# Mutating a minibinder against a DMP19 domain

The binder covers a mostly helical surface, rich in aromatic and aliphatic side chains, where the target's N-terminal segment lies beside a stretch near its C-terminus. The target is a DNA mimic protein DMP19 C-terminal domain-containing protein from Verrucomicrobiaceae. All structures and binding effects here are computed, not measured.

Target sequence: MAVRFYWFKAELNNGGLPQYFWNSSGAFTADQIADLAKIGCQTESEILCSAARKLFGSVTPPTDTTERRTQIQAFYGTHPFNDDDDQERLLQLDGKDDLRSETSHLQDNQKAIAEALCAWFRSNSLFFTRLKDKP

Starting 82-residue minibinder: SLLEFLRGQQSEEEIERQISLMVEAGYSEAEIRAVLEGDDDNYESMFSFIEMLLNAKNTAVDRGDYESASEIRDLIERVFGP

The two are predicted to dock like this:
């Protein structure tokens, strides 16, 4: 759970939602949608869901990295995402539905998401649950 | 503090074990304890600690210490969710 949020933040900050889906984090998109809702980030859960539907036609991107990258390339045209050329990738996204609105919302709210995650763990820790439930 | 949160989830021996594994991954004890003394509502401290655990796990795998790597994985799932 928290590890998925760690990578979600890291990938969003570095290359936005296209990078998030391109890298191994993209295999866990359905879990991330559910986790965002679980911690009370319903708007952000719906935004990630909407982005996945735009790109893949489903809230469950392929877990196979080759298949997932093929679908991303089909969405953005014939230009491959290249791990060695992030600037070329950014140029290829310009003027397309590049998920910029979705990315910007998620980036602008990363602190609020991270604070909600911390609040969720404080409220749902096994220590507090066990002390509260034991006579 | 983050340390107080972790004490609610595990024993002092388990925490000292994790610190030892992070030292083996190249972190100084001082920098680990500085993260642990951060505010427990500070997401930066939580994410820094997660990063240290992930790097300790990778270091253990690189050395063939799969028992320690499995311990770190199980800890992450127990404390920070599957």

At the outset, binder helix 4 lies across the target's helices, and the binder's tail hydrogen-bonds to the target's N-terminus. Each step mutates the reference, meaning the best design so far.

## Step 1: G8A and F47M

Binder G8 has no stable contact, while F47 rests against target F5, Y6, K9, A114 and L117. For G8A with F47M, the model expects binding to fall sharply. No reliable pose emerges, and the reference stands. Flexible methionine may replace the flat ring poorly, though G8A could also contribute.

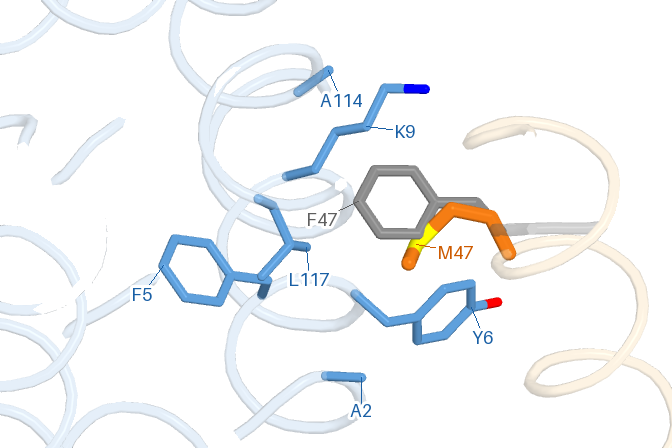
F47M near target A2, F5, Y6, K9, A114 and L117, with the old side chain gray, the new one orange and target residues blue. Throughout, dashed lines are the polar contacts of just the one model drawn; the text goes by what most predictions agree on, which may be fewer bonds.

## Step 2: Q9L and K57Y

Binder loop residue Q9 grazes target S125, and K57 in helix 4 has no lasting partner. In simulations, the Q9L/K57Y variant is predicted to bind far less favorably than the reference and is dropped. Its placement is uncertain, and the sparse original contacts do not explain the loss.

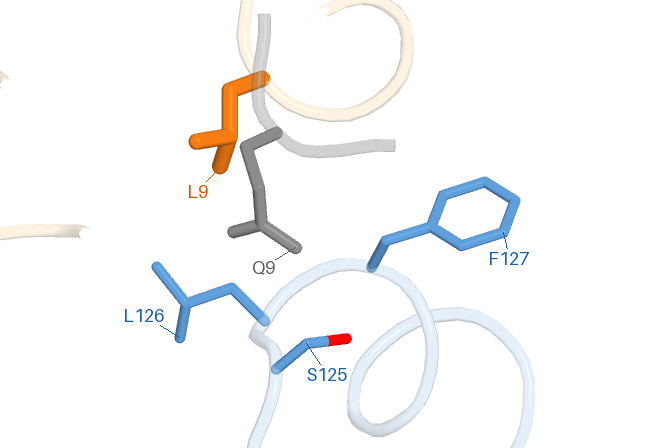
Q9L overlaid on the reference pose, near target S125, L126 and F127.

## Step 3: Q9P and S45D

Binder Q9 only brushes target S125, and S45 in helix 4 makes no consistent contact. The predicted effect of Q9P with S45D on affinity is beneficial, and this variant becomes the reference.

P9 now packs against target F127, while D45 remains without a partner. The pose shifts, and binder D41 gains a salt bridge to target R122. Proline may stiffen the loop while offering a nonpolar surface to the aromatic ring, but its share cannot be separated from that of S45D.

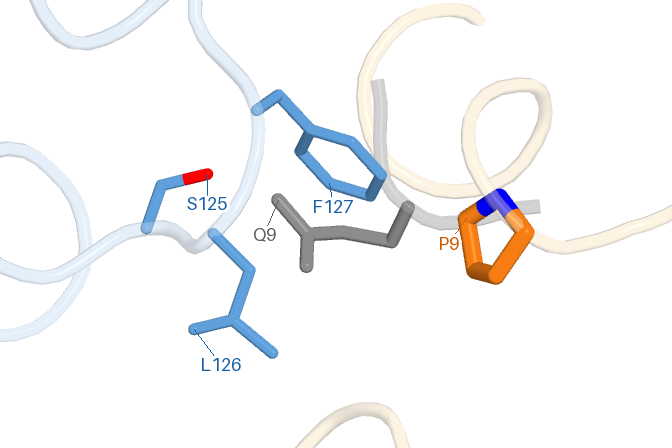
Q9P near target S125, L126 and F127.

## Step 4: E4A and F47E

Binder E4 in helix 1 has no regular contact, whereas F47 sits among target F5, Y6, K9, A114 and L117. Predicted affinity for E4A with F47E is severely compromised, so neither is kept. The model finds no dependable pose. Burying a carboxylate among mostly nonpolar groups is probably costly, even with target K9 nearby.

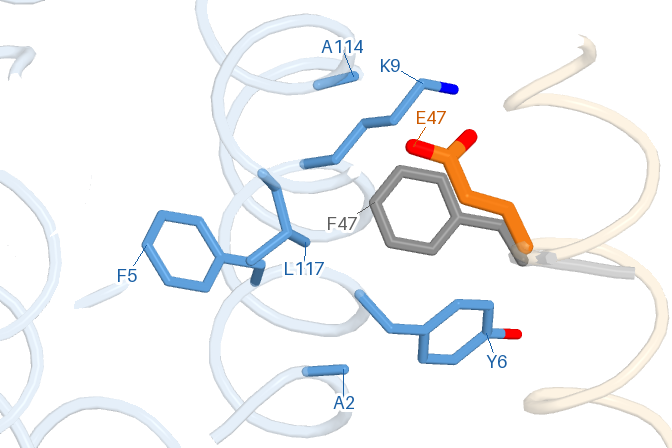
F47E overlaid on the reference pose, near target A2, F5, Y6, K9, A114 and L117.

## Step 5: F47H and F80L

Binder F47 occupies the same site, and F80 in helix 5 touches target A2 while forming backbone hydrogen bonds with M1 and A2. Incorporating F47H and F80L is predicted to reduce affinity greatly. The complex is unresolved, and the reference stays. Histidine is aromatic but smaller and more polar than phenylalanine, which may matter here, as may the loss of the ring at 80.

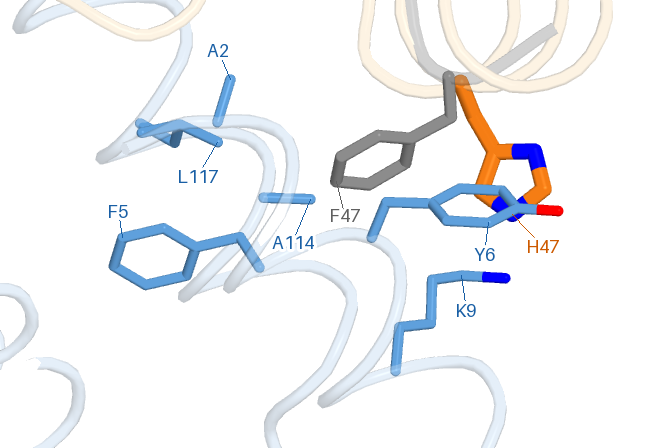
F47H overlaid on the reference pose, near target A2, F5, Y6, K9, A114 and L117.

## Step 6: E4D and G81Y

Binder E4 lacks a steady partner, and G81 in the tail shares a backbone hydrogen bond with target M1. If the binder acquires E4D and G81Y, the complex is expected to be much less stable. The variant has no clear pose and is set aside. The tail may need backbone angles that glycine adopts more easily than tyrosine.

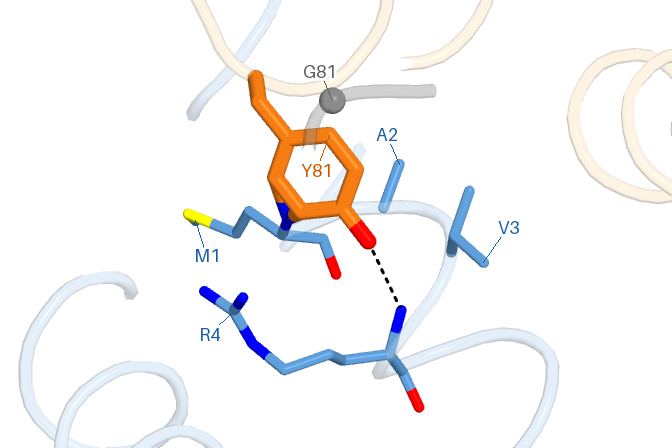
G81Y near target M1, A2, V3 and R4.

## Step 7: E51V and L54M

In binder helix 4, E51 hydrogen-bonds to and leans on target Y6, while L54 meets V3, Y6 and W7. For E51V with L54M, the model expects binding to drop steeply, leaving the reference unchanged. No trustworthy contacts can be read. Valine cannot accept the tyrosine's hydrogen bond, and methionine may fit the aromatic patch less snugly than leucine.

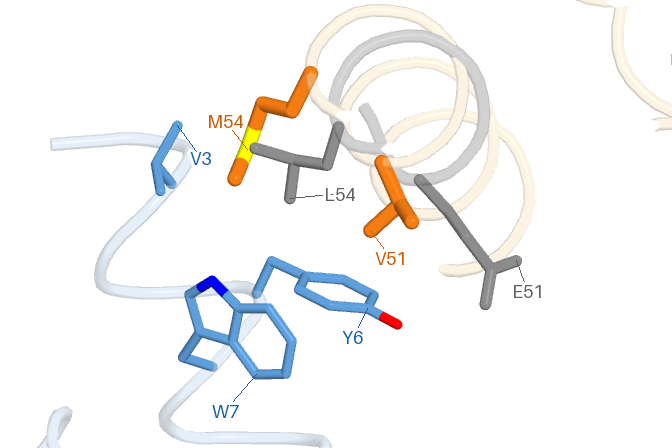
L54M and E51V near target V3, Y6 and W7.

## Step 8: D40Y and E51W

Binder loop residue D40 skims target C118 and R130, and E51 hydrogen-bonds to target Y6. In simulations, the D40Y/E51W variant is predicted to bind much less favorably than the reference and is discarded. It cannot be placed with confidence. Losing the carboxylate beside Y6 is a plausible cause, as is crowding by either new ring.

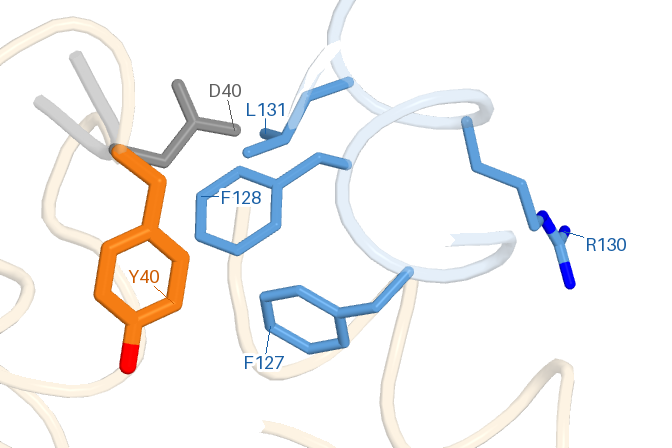
D40Y near target F127, F128, R130 and L131.

## Step 9: I50Y and F80L

Binder I50 in helix 4 lies against target A2 and Y6, and F80 engages target M1 and A2. The computed effect of I50Y with F80L on affinity is strongly detrimental, and the reference holds. No convincing pose forms. Tyrosine may be too large for the space beside A2, although F80L, shared with step 5, is also suspect.

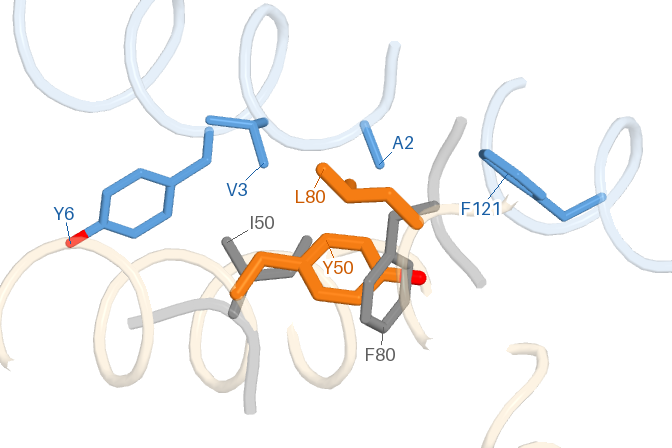
I50Y and F80L overlaid on the reference pose, near target A2, V3, Y6 and F121.

## Step 10: F5V and Y43P

Binder F5 in helix 1 lightly contacts target S125 and F127, while Y43, early in helix 4, covers target K111, A114 and E115. Predicted affinity for F5V with Y43P is improved, and both enter the reference.

V5 nestles against target F127, F128 and L131, and P43 meets A114, E115 and C118. Elsewhere, binder E4 gains a backbone hydrogen bond to target R130, D40 a salt bridge to target R122, and F80 packing with target F128. The smaller side chains may let the binder settle closer, and proline is often tolerated in a helix's first turn. Neither mutation can be credited alone.

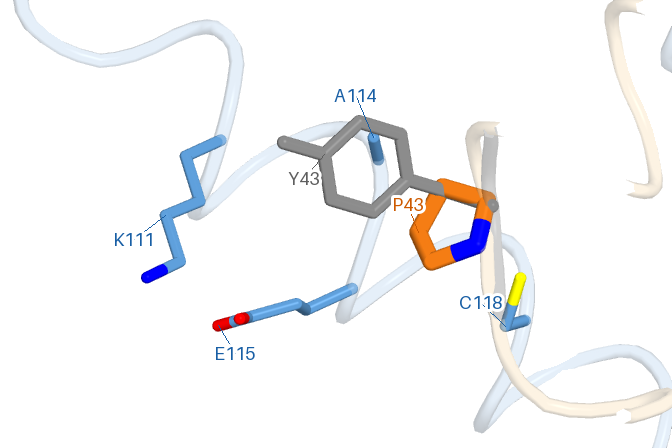
Y43P near target K111, A114, E115 and C118.

## Step 11: V5W and D40Q

Binder V5 contacts target F127, F128 and L131, while D40 pairs with target R122 and touches F128. Incorporating V5W and D40Q is predicted to reduce affinity, so the reference is retained.

W5 keeps the same neighbors, and Q40 still touches F128 but loses the salt bridge. The hydrogen bond from binder E4 to target R130 and the packing of binder F80 on F128 also disappear. The missing charge, tryptophan's bulk or both may loosen this region.

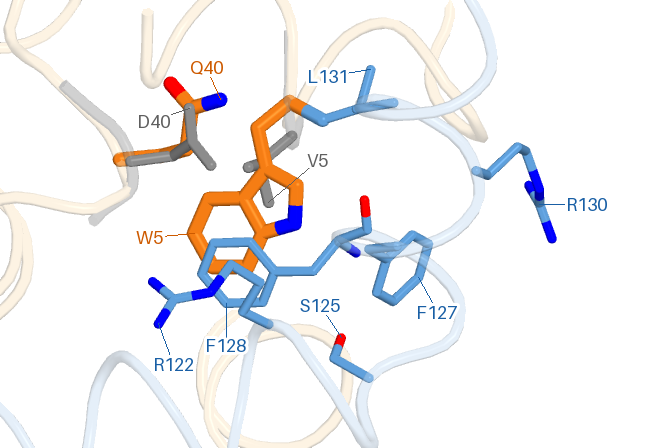
V5W and D40Q near target R122, S125, F127, F128, R130 and L131.

## Step 12: D40N and F47V

Binder D40 engages target R122 and F128, and F47 presses on target F5, Y6, K9 and L117. With D40N and F47V, the complex is expected to be far less stable, and neither is carried forward. The binding geometry is uncertain. Asparagine removes the salt bridge's charge, and valine is probably too short to fill the ring's space.

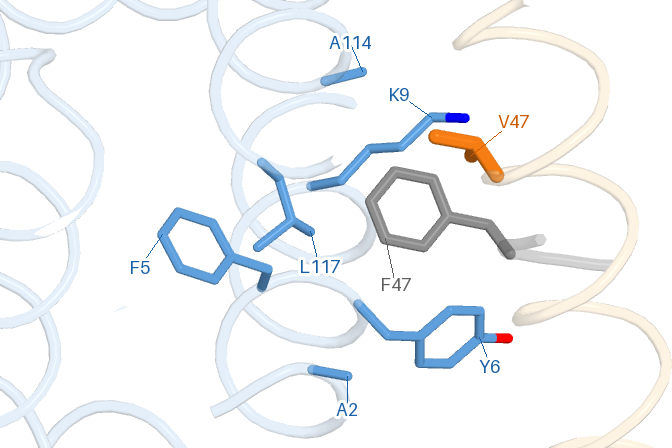
F47V near target A2, F5, Y6, K9, A114 and L117.

## Step 13: S1F and P9E

The binder's terminal S1 just reaches target L131, and P9 rests on target F127. For S1F with P9E, the model expects binding to fall markedly, so the reference stands.

F1 packs against target F128 and L131, E9 stays on F127, and binder M46 gains contact with F128. However, binder D40 loses both its salt bridge and its packing, and E4 loses its bond to target R130. The added nonpolar contact apparently fails to offset these losses, and glutamate may suit F127 less well than proline.

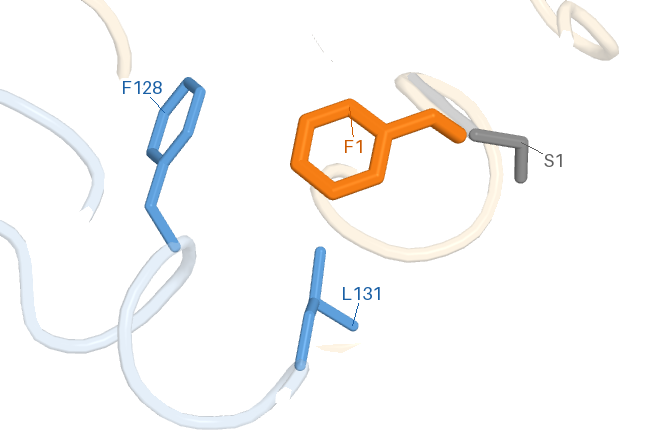
S1F near target F128 and L131.

## Step 14: E4R and V5S

Binder E4 makes a backbone hydrogen bond to target R130 and touches L131, while V5 sits on target F127, F128 and L131. In simulations, the E4R/V5S variant is predicted to bind less favorably than the reference and is not kept.

The new arginine has no persistent contact, and S5 retains only F128. Binder D40 and F80 both lose their packing on target F128. Serine is probably too small and polar for this patch, and arginine may be repelled by target R130.

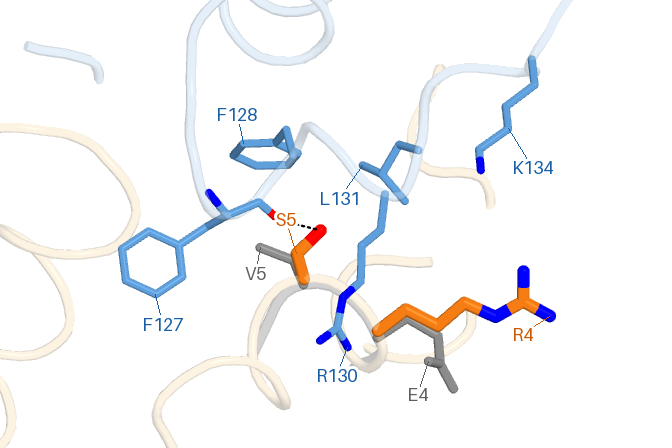
V5S and E4R near target F127, F128, R130, L131 and K134.

## Step 15: E4A and Q10L

Binder E4 contacts target R130 and L131, and loop residue Q10 has no stable partner. The predicted effect of E4A with Q10L on affinity is beneficial, making this the new reference.

A4 preserves the backbone hydrogen bond and the L131 packing, and L10 makes no lasting contact, so the contacts do not explain the gain. Alanine may stabilize helix 1, or leucine may help the binder's own fold. E4A's presence here suggests that F47E drove the loss in step 4.

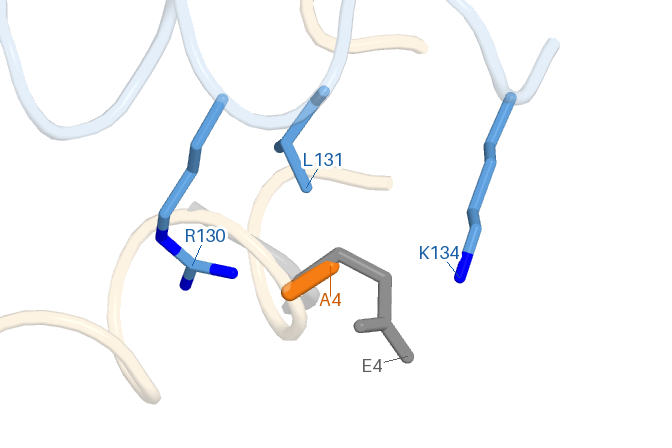
E4A near target R130, L131 and K134.

## Step 16: S1M and I50Q

Binder S1 grazes target L131, and I50 fits against target A2, V3 and Y6. Predicted affinity for S1M with I50Q is heavily compromised, and the reference remains. No credible pose results. Glutamine likely places an unsatisfied amide on a nonpolar surface, though S1M cannot be ruled out.

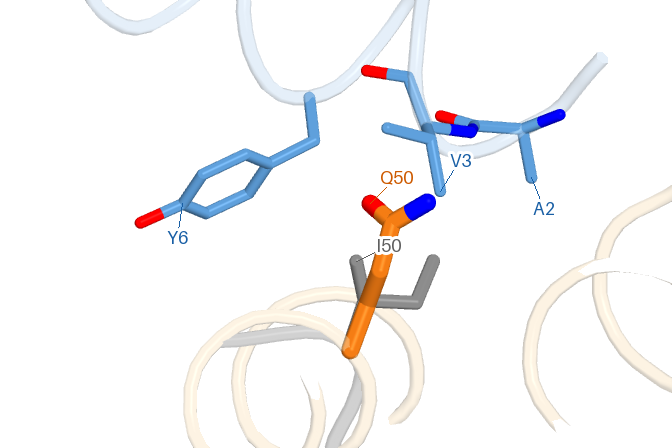
I50Q overlaid on the reference pose, near target A2, V3 and Y6.

## Step 17: P9F and K57Y

Binder P9 lies on target F127, and K57 has no consistent contact. Incorporating P9F and K57Y is predicted to reduce affinity sharply, so both are dropped.

F9 still meets F127, and Y57 finds no partner. Binder V5 loses target F127, while F80 loses its backbone bond to target M1 and its packing on F128. Proline's hold on the loop may matter more than hydrophobic area, but K57Y, also present in step 2, could be responsible.

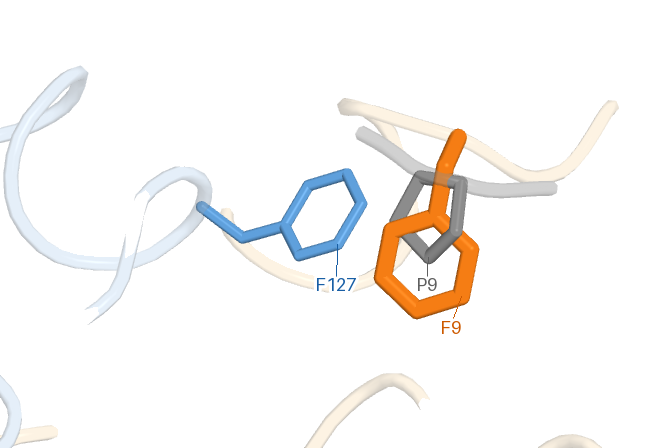
P9F near target F127.

## Step 18: F47I and E51V

Binder F47 contacts target F5, Y6, K9 and L117, and E51 hydrogen-bonds to target Y6. Should the binder acquire F47I and E51V, the complex is expected to be far less stable, and the reference is unchanged. The model settles on no reliable arrangement. Branched aliphatic side chains probably cannot replace the ring's shape or the carboxylate's hydrogen bond, and both new residues are modest helix formers.

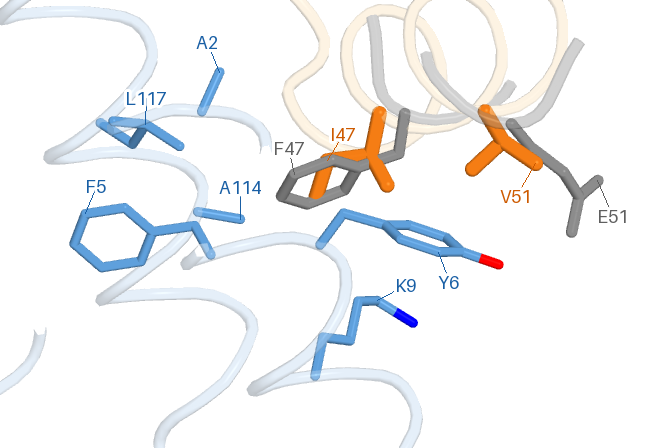
F47I and E51V near target A2, F5, Y6, K9, A114 and L117.

## The resulting design

The best design overall comes from step 15 and carries E4A, F5V, Q9P, Q10L, Y43P and S45D. It is predicted to bind far better than the start, with a confidently modelled interface.

Final sequence: SLLAVLRGPLSEEEIERQISLMVEAGYSEAEIRAVLEGDDDNPEDMFSFIEMLLNAKNTAVDRGDYESASEIRDLIERVFGP

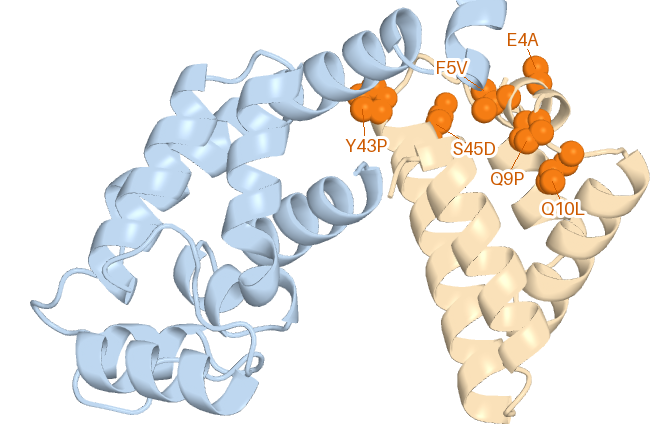
The whole final complex, with the target pale blue, the binder pale orange and side chains that differ from the start as orange spheres.

## What this target wants

Because the mutations come in pairs, preferences at single positions are inferences. The predictions favor keeping the core of binder helix 4: phenylalanine at 47, aliphatic I50 and L54 around target Y6, and glutamate at 51 to hydrogen-bond with it. Alongside them, binder M46 covers target L117 and C118, and E44 pairs with target K9. Every variant that replaces F47, I50, E51 or L54 is predicted to fare far worse.

Around this core, the predictions favor compact side chains: alanine at 4, valine at 5 and proline at 9 on the target patch of F127, F128 and L131, plus proline at 43. They also favor acidic residues at 40 and 41 facing target R122, and a tail retaining F80 and G81 for backbone pairing with the target's N-terminus. They argue against polar or reshaped side chains at 47 and 50, bulky rings at 1, 5 and 9, tyrosine at 57, and removal of the charge at 40 or 51.